# Nanobody substitutions against a Pallidibacillus metal-sulfur cluster assembly factor

The site on this Pallidibacillus metal-sulfur cluster assembly factor posed a problem of mixed chemistry. Aromatic side chains, spread over helices and loops, lay among acidic groups and backbone atoms. A binder had to cover the nonpolar surface without burying polar groups that lacked a partner.

Target sequence: MTIEDKIYEELKFVFDPEFGVSIVDLGYIYQLHVDEQYNVKITMTCISESVQIQDWLKSGVEFAVASVDGIKSVTVELVSEPKWNPSMMKKSIKNELIGIKEK

Starting nanobody (VHH): QVQLVESGGGLVQPGGSLRLSCAASGFTVEDAQMYWVRQAPGKGPEWLSHMPADSDKTKYTDSVKGRFTISRDNAKNTLYLQMNSLKPDDTAVYYCVAATQSRLPKAYWGQGTQVTVSS

A model of the two together, with the target as the first chain:
């Protein structure tokens, strides 16, 4: 398992509080970069415009990445571009959400 | 219906200890991803600790490692945070967070409990 794979395994446990779905499955992670000194940069988005939710997600990502052995630092950049859309979701999760909406 | 109720907060002197409780209903704490998160006034939230579902491999953020201990009591369906060697910087509202692993997993928060560390 690569260091990137270990990071993604931890990120699976960071849930969007409005949807209750993993941010990995929602497609919130746009870029993950690990340099030679194990400094991690994550570029991510979220659907919510709430600053409180955005801050909670950013802090959750920081916590998740920092728990991987060998990581030196974590930088999380929350971006609004490219704009998130439903096609970024994992296919199986999108089908579940549509099914709930239809009753 | 899922509900999380935190308790055990209060005023304590630096160096003191508190044990926070999070009583859960509507799900089994052993089956959920459980977290403690705190937020101090005017600051961003800080995720402190994680108790994985069906596991005792707990994790902590560096600022509390060695001082705080997450645990659960499955018979009481309750999560705990034992906080020792408290510092003024630990002053915050403490929240219990659950992420369930049902068909449509959801995250739930309690109302929070205030911890104030002051001489």
């Amino acid at each position: 398992m690569t260091i990137e794979d270990k990071i993604y395994e931890e990120l699976k446990f960071v849930f969007d509080p409005e949807f209750g779905v993993s941010i990995v499955d929602l497609g919130y992670i746009y870029q993950l970069h690990v340099d030679e000194q194990y400094n991690v940069k994550i570029t991510m988005t979220c659907i919510s415009e709430s600053v409180q939710i955005q801050d909670w997600l950013k802090s959750g990502v920081e916590f998740a990445v920092a728990s991987v052995d060998g990581i030196k630092s974590v930088t999380v950049e929350l971006v609004s571009e490219p704009k998130w859309n439903p096609s970024m979701m994992k296919k199986s999760i999108k089908n579940e959400l549509i099914g709930i909406k239809e009753k | 219906q899922v509900q999380l109720v935190e308790s055990g907060g209060g005023l304590v002197q630096p160096g003191g200890s508190l044990r926070l409780s999070c009583a859960a209903s509507g799900f089994t704490v052993e089956d959920a991803q459980m977290y403690w998160v705190r937020q101090a006034p005017g600051k961003g939230p800080e995720w402190l600790s994680h108790m994985p579902a069906d596991s005792d491999k707990t994790k902590y953020t560096d600022s509390v490692k060695g001082r705080f201990t997450i645990s659960r009591d499955n018979a009481k369906n309750t999560l705990y945070l034992q906080m020792n060697s408290l510092k003024p910087d630990d002053t915050a509202v403490y929240y219990c967070v659950a992420a369930t692993q049902s068909r449509l997993p959801k995250a739930y928060w309690g109302q929070g409990t205030q911890v104030t560390v002051s001489s």

Numbering is sequential along each chain and follows no antibody convention. All structures and binding outcomes came from computation, and none was measured. Each design carried a single substitution and was compared with the current lead, initially the starting nanobody.

## CDR3 and CDR1 along the target surface

L104I altered a CDR3 leucine that rested against target Leu97. Carrying it, the nanobody was predicted to bind about as well as the starting design, which remained the current lead. Ile104 still met Leu97 and also touched target Glu96. The two isomers apparently offered this patch much the same nonpolar surface.

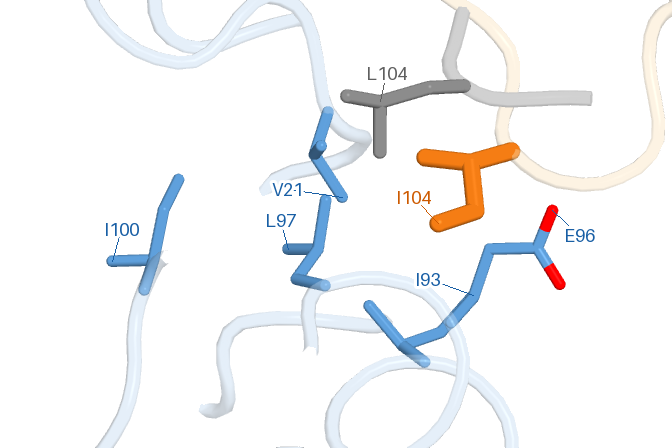
L104I near target Glu96 and Leu97, with the old side chain in gray, the new one in orange and target residues in blue. Throughout, dashed lines are the polar contacts of just the one model drawn; only those that persist from model to model count as bonds in the text.

A107Y replaced a CDR3 alanine whose methyl group touched target Phe15. The substitution probably left the nanobody binding far more tightly, and this design became the current lead. Tyr107 lay against target Phe15, Pro17 and Trp56 and hydrogen-bonded to the Phe15 backbone. Elsewhere, binder Arg103 gained a salt bridge to target Glu96, while binder Trp109 lost contact with Pro17. The tyrosine likely filled space that alanine had left open and supplied a polar partner for the backbone.

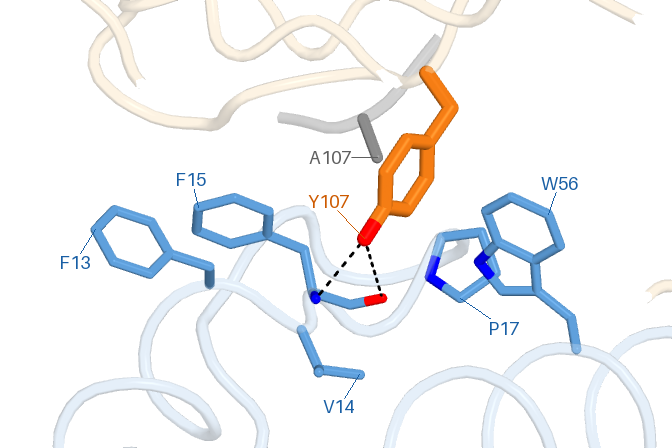
A107Y with target Phe15, Pro17 and Trp56.

Q33N shortened by one methylene a CDR1 side chain that contacted target Phe13. The modelled interface was more stable afterward, and the substitution joined Tyr107 in the current lead. Asn33 touched the same ring, so the contacts did not explain the gain. A shorter amide may have fitted with less strain or less loss of flexibility.

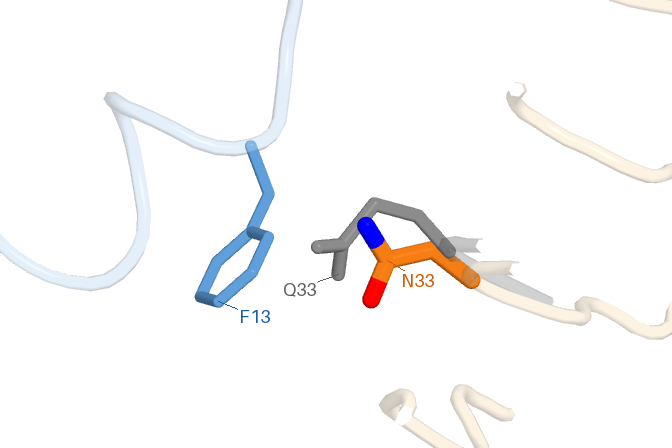
Q33N beside target Phe13.

Y107M removed the binder tyrosine that spanned target Phe15, Pro17 and Trp56 and bonded to the Phe15 backbone. The predicted outcome was a large loss of affinity, and Tyr107 was kept. Met107 reached only Pro17, the nanobody shifted, and framework Trp47 lost its hydrogen bond to the target Trp56 backbone. A flexible thioether seemed unable to replace either the flat ring or its hydrogen-bond donor.

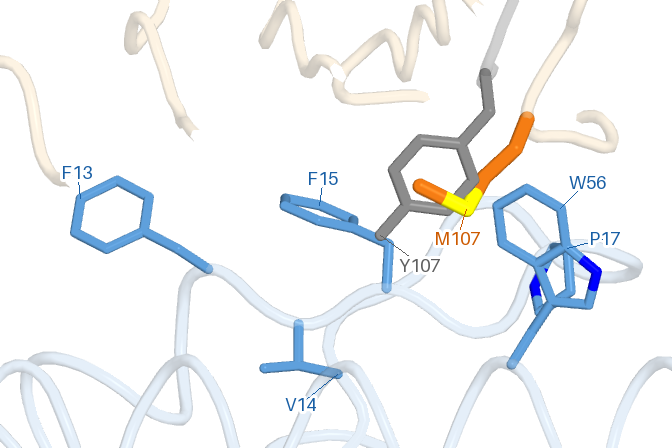
Y107M with target Phe15, Pro17 and Trp56.

Y35Q changed a CDR1 tyrosine that, in the current lead, only grazed target Phe13. The calculation flagged a large possible loss of affinity, and the substitution was dropped. No reliable binding arrangement emerged, so Gln35 could not be assigned contacts. The tyrosine may have provided nonpolar bulk that mattered more than its faint contact suggested.

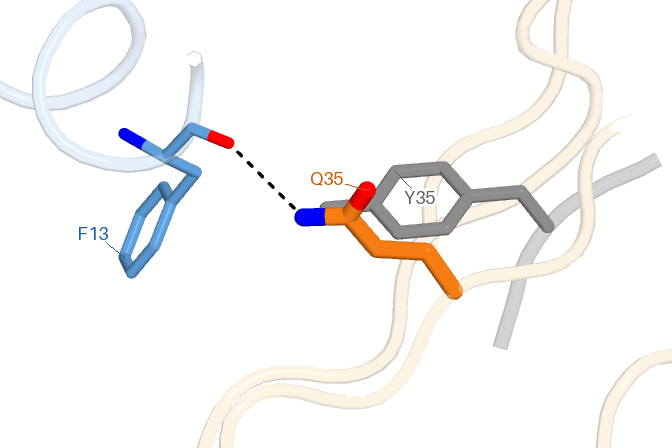
Y35Q near target Phe13.

## CDR3 around target Phe15

A99W enlarged a CDR3 alanine that had no consistent contact with the target in the current lead. Predicted affinity improved greatly, and this design, which also held Asn33 and Tyr107, took over as the current lead. Trp99 settled against target Phe15 and Gly20. Binder Tyr35 now hydrogen-bonded to the target Phe13 backbone, His50 bonded to target Glu10, and Pro52 touched Phe13, although Pro105 left Phe15. Glycine has no side chain to obstruct a broad ring, and the indole probably used that room to seat the nanobody more closely.

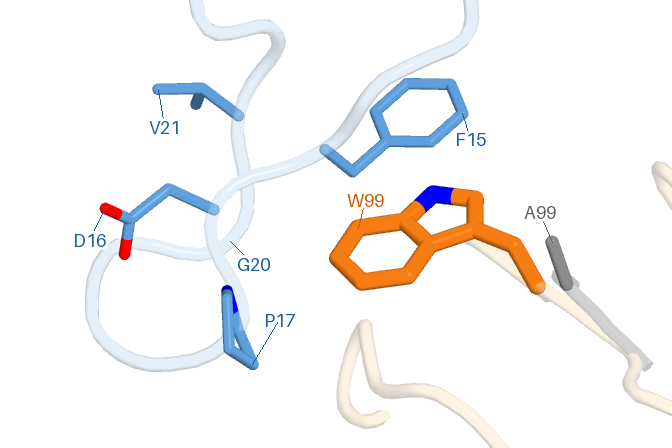
A99W with target Phe15 and Gly20.

Y107W put a larger ring in place of the binder tyrosine that met target Phe15, Pro17 and Trp56. With it, the nanobody was probably a weaker binder than the current lead, which stood. Trp107 preserved those contacts and the hydrogen bond to the Phe15 backbone, but binder His50 lost its bond to target Glu10. The contacts gave no clear cause, though the indole may have been a little too large for the space.

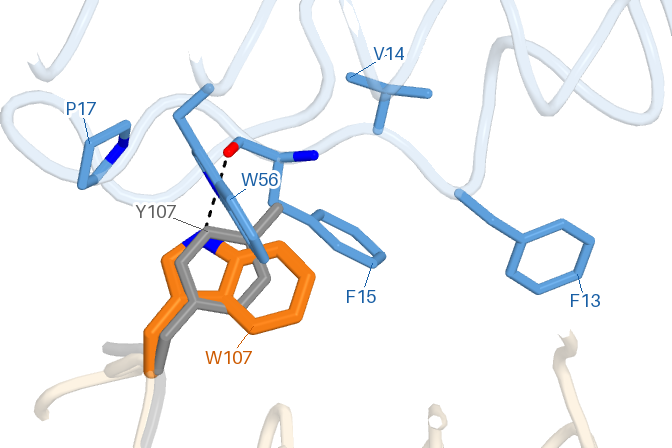
Y107W with target Phe15, Pro17 and Trp56.

V97F introduced a ring where a valine at the base of CDR3 touched target Trp56. It probably left the nanobody binding far less tightly and was not retained. Phe97 reached target Phe15 as well as Trp56, but the binder moved, separating its Pro52 from target Phe13 and breaking the bond from its His50 to target Glu10. The ring likely crowded a region that was already well filled.

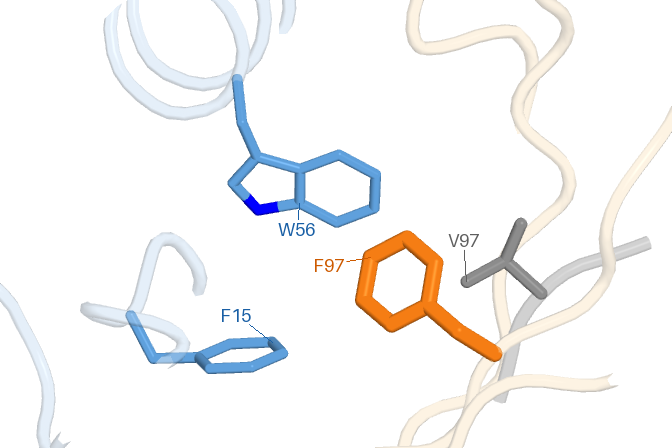
V97F with target Phe15 and Trp56.

## The surface around target Phe13 and Phe15

H50I replaced a CDR2 histidine that hydrogen-bonded to target Glu10 and lay against target Phe13 and Phe63. The modelled interface was about as stable as before, and the current lead was unchanged. Ile50 kept both aromatic neighbors without the hydrogen bond. That bond therefore appeared dispensable, provided a suitable side chain covered the rings.

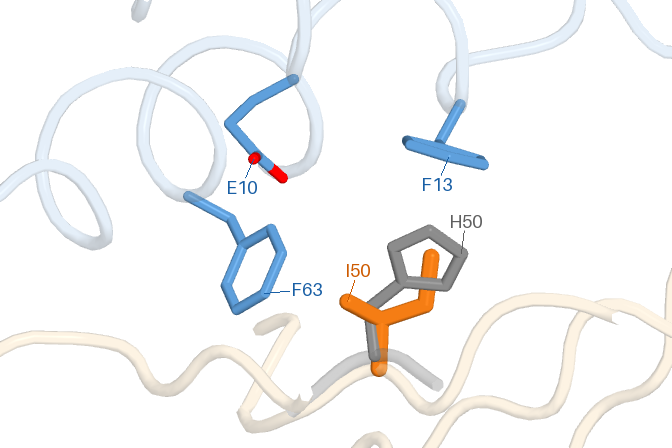
H50I with target Glu10, Phe13 and Phe63.

W99I exchanged the binder indole over target Phe15 and Gly20 for a branched aliphatic group. A large loss of affinity was predicted, so Trp99 stayed. Ile99 touched Phe15 but not Gly20, and binder Tyr35 and Trp47 lost their hydrogen bonds to the backbones of target Phe13 and Trp56, respectively. Nonpolar character alone seemed insufficient without the reach of a flat ring.

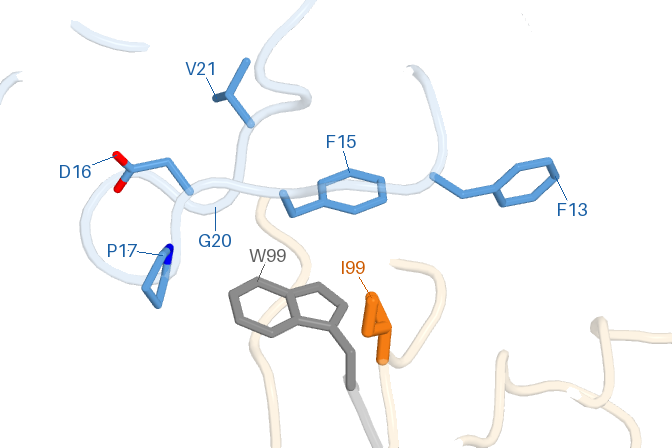
W99I with target Phe15 and Gly20.

Y35T shortened the binder residue that now hydrogen-bonded to the target Phe13 backbone. It was flagged for a large possible drop in affinity and was not carried forward. Thr35 made no lasting contact with the target, the nanobody shifted, and binder Asn33 came away from Phe13. A small polar side chain probably left this part of the interface underfilled.

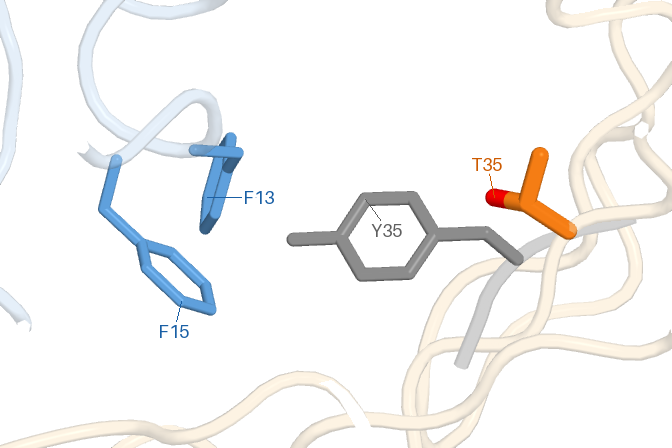
Y35T near target Phe13 and Phe15.

N33R placed a long cationic side chain where the binder asparagine touched target Phe13. Computed affinity was sharply reduced, and Asn33 was retained. Arg33 still met Phe13, but binder Tyr35 and His50 lost their hydrogen bonds to the target, and Trp47 no longer touched target Val14. Together with the advantage of asparagine over glutamine, this suggested that the position had little room for length.

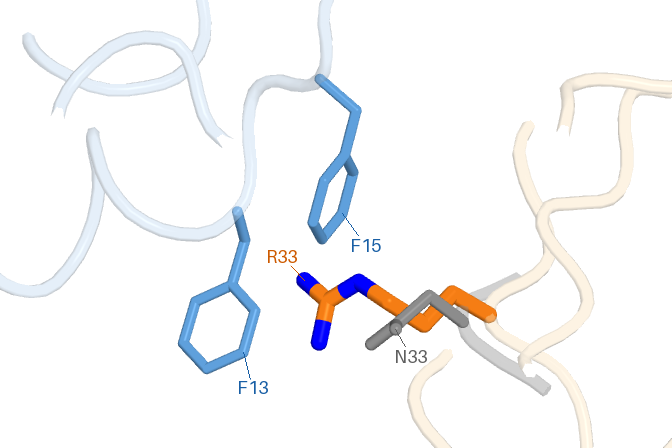
N33R near target Phe13 and Phe15.

Y107F deleted only the hydroxyl from the binder tyrosine that bonded to the target Phe15 backbone and touched Phe15, Pro17 and Trp56. Carrying it, the nanobody was predicted to be a far weaker binder than the current lead, which was kept. Phe107 met the same residues but lacked the hydrogen bond, and a new bond from binder Trp99 to the target Gly20 backbone did not appear to compensate. The hydroxyl thus seemed important, consistent with the smaller penalty for tryptophan, which could still donate a hydrogen bond.

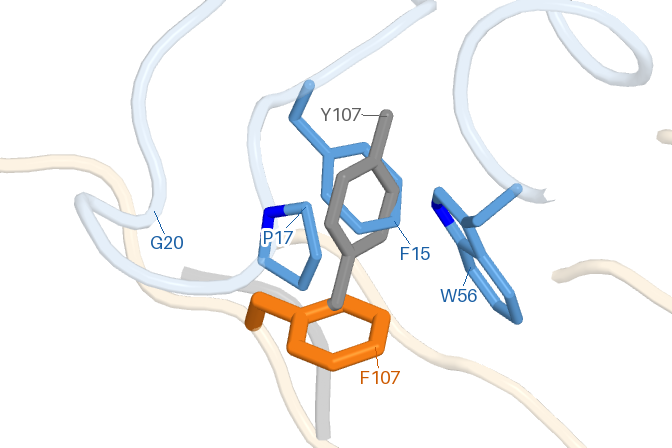
Y107F with target Phe15, Pro17, Gly20 and Trp56, the old binder superimposed on the new pose.

W99F reduced the size of the binder ring that covered target Phe15 and Gly20. It probably left the nanobody binding about as tightly, and the current lead kept Trp99. Phe99 maintained contact with both target residues. Set beside alanine and isoleucine, this implied that the position needed an aromatic surface but not specifically an indole.

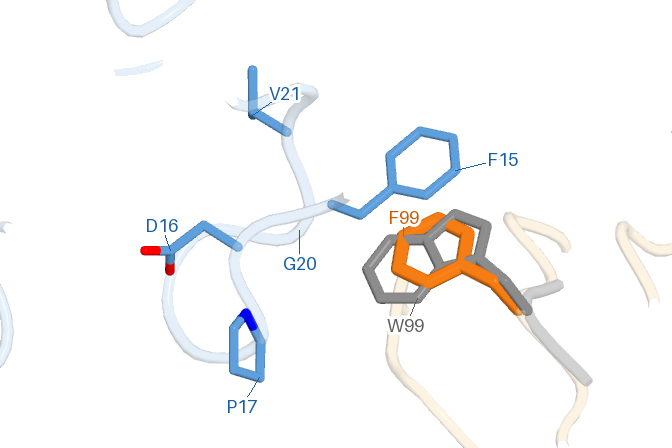
W99F with target Phe15 and Gly20.

## The helical face and the adjoining loops

K59H changed a CDR2 lysine that lay along target Glu10, Phe63 and Ser67. The resulting interface was modelled as much less stable, and Lys59 was kept. His59 touched and hydrogen-bonded to Glu10 but no longer reached Phe63 or Ser67, while binder His50 lost its own bond to Glu10. Lysine likely suited the site through its long aliphatic stem and its positive charge near the glutamate.

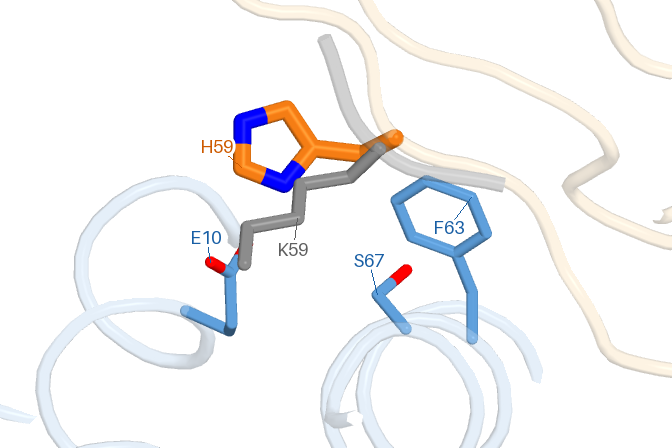
K59H with target Glu10, Phe63 and Ser67.

Y35L put an aliphatic side chain in place of the binder tyrosine bonded to the target Phe13 backbone. The prediction was essentially no change in affinity, so the current lead stood. Leu35 gave up the hydrogen bond and touched target Trp56. Binder Lys59 and Arg103 gained salt bridges to target Glu10 and Glu96, respectively, while Lys65 lost one to target Asp69. Given the results for glutamine and threonine, nonpolar bulk seemed to matter more here than hydrogen bonding, although these other changes may also have contributed.

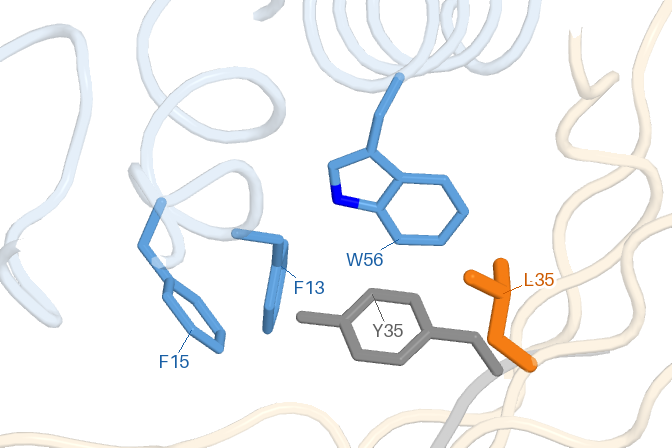
Y35L with target Phe13, Phe15 and Trp56.

Y107R brought a charge to the binder position nestled among target Phe15, Pro17 and Trp56. The calculation flagged a possible steep fall in affinity, and Tyr107 remained. The complex could not be modelled with confidence, leaving the contacts of Arg107 unknown. Arginine can donate hydrogen bonds, but burying its charge among nonpolar rings was presumably costly.

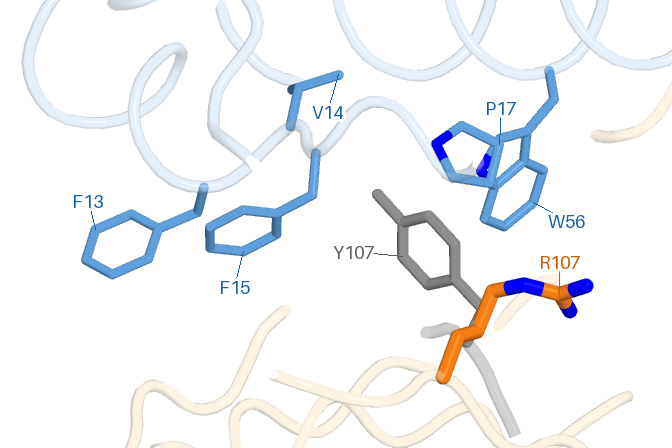
Y107R with target Phe15, Pro17 and Trp56, the variant superimposed on the earlier design's pose.

H50M replaced the binder histidine that bonded to target Glu10 and touched Phe13 and Phe63. Predicted affinity was reduced, and the substitution was set aside. Met50 kept both aromatic contacts, but binder Asn33 lost target Phe13 and Thr61 lost target Phe63. Because isoleucine had been tolerated, the missing hydrogen bond was an unlikely explanation on its own. The longer, more flexible methionine may have unsettled its neighbors.

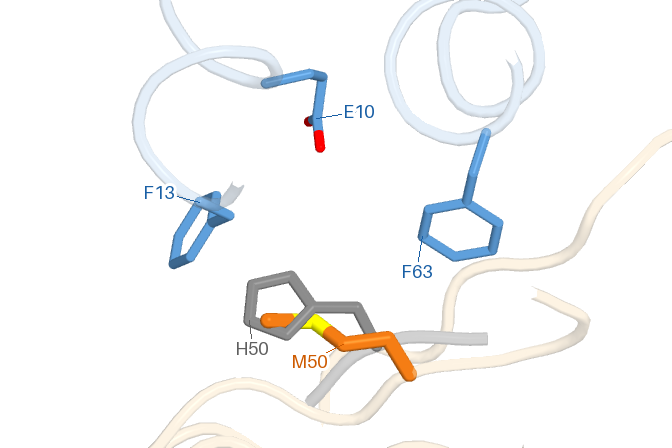
H50M with target Glu10, Phe13 and Phe63.

P105I removed a CDR3 proline that rested on target Gly20. With this substitution, the nanobody was expected to bind more weakly than the current lead, which was retained. Ile105 touched target Phe15 and Gly20 and formed a backbone-to-backbone hydrogen bond with Gly20, yet binder Asn33, Tyr35 and His50 all lost interactions with the target. Proline may have held the loop in a shape that suited the rest of the interface.

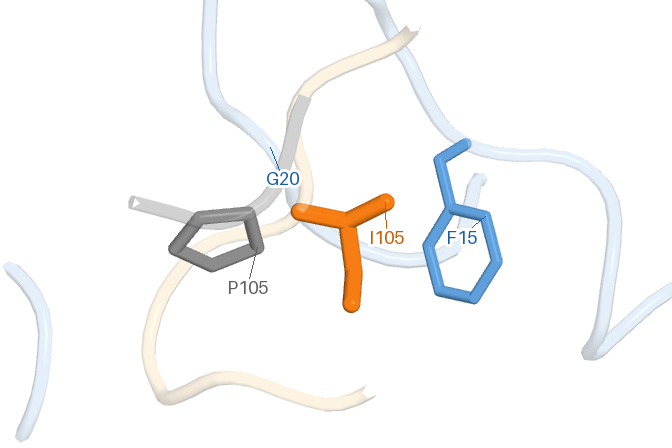
P105I with target Phe15 and Gly20, the old binder superimposed on the new pose.

## What the predictions favored at this site

The best design combined Q33N, A99W and A107Y. It was predicted to bind far better than the starting nanobody, with a confidently modelled interface.

Final nanobody: QVQLVESGGGLVQPGGSLRLSCAASGFTVEDANMYWVRQAPGKGPEWLSHMPADSDKTKYTDSVKGRFTISRDNAKNTLYLQMNSLKPDDTAVYYCVAWTQSRLPKYYWGQGTQVTVSS

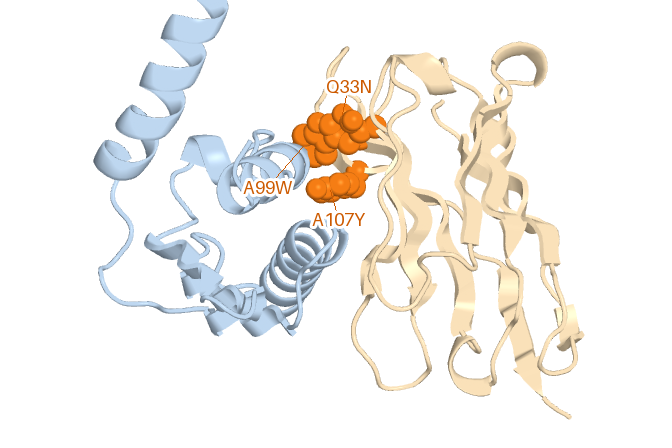
The whole final complex, with the target in pale blue, the binder in pale orange and side chains that differ from the start as orange spheres.

The predictions favored aromatic coverage of the target loop around Phe15. Binder position 107 did best with tyrosine, which combined a ring against target Phe15, Pro17 and Trp56 with a hydrogen bond to the backbone. Position 99 needed a flat ring, tryptophan or phenylalanine, reaching target Phe15 and Gly20.

Near target Phe13, the preferred binder residues were a short asparagine at 33, tyrosine or leucine at 35, and histidine or isoleucine at 50. Lysine at 59 spanned target Glu10, Phe63 and Ser67. Framework Val37, Pro45, Trp47 and Trp109 met the target helix bearing Trp56, and Lys65 paired with target Asp69, but none of these was varied. Position 104 accepted leucine or isoleucine.

The predictions disfavored arginine at 33 or 107, glutamine or threonine at 35, methionine at 50, histidine at 59 and isoleucine at 99. They also argued against losing the hydroxyl of Tyr107, enlarging that ring, or exchanging Val97 for phenylalanine or Pro105 for isoleucine. The last two substitutions added local contacts while disturbing others, so the favored side chains were those that filled open space and left the surrounding interface well seated.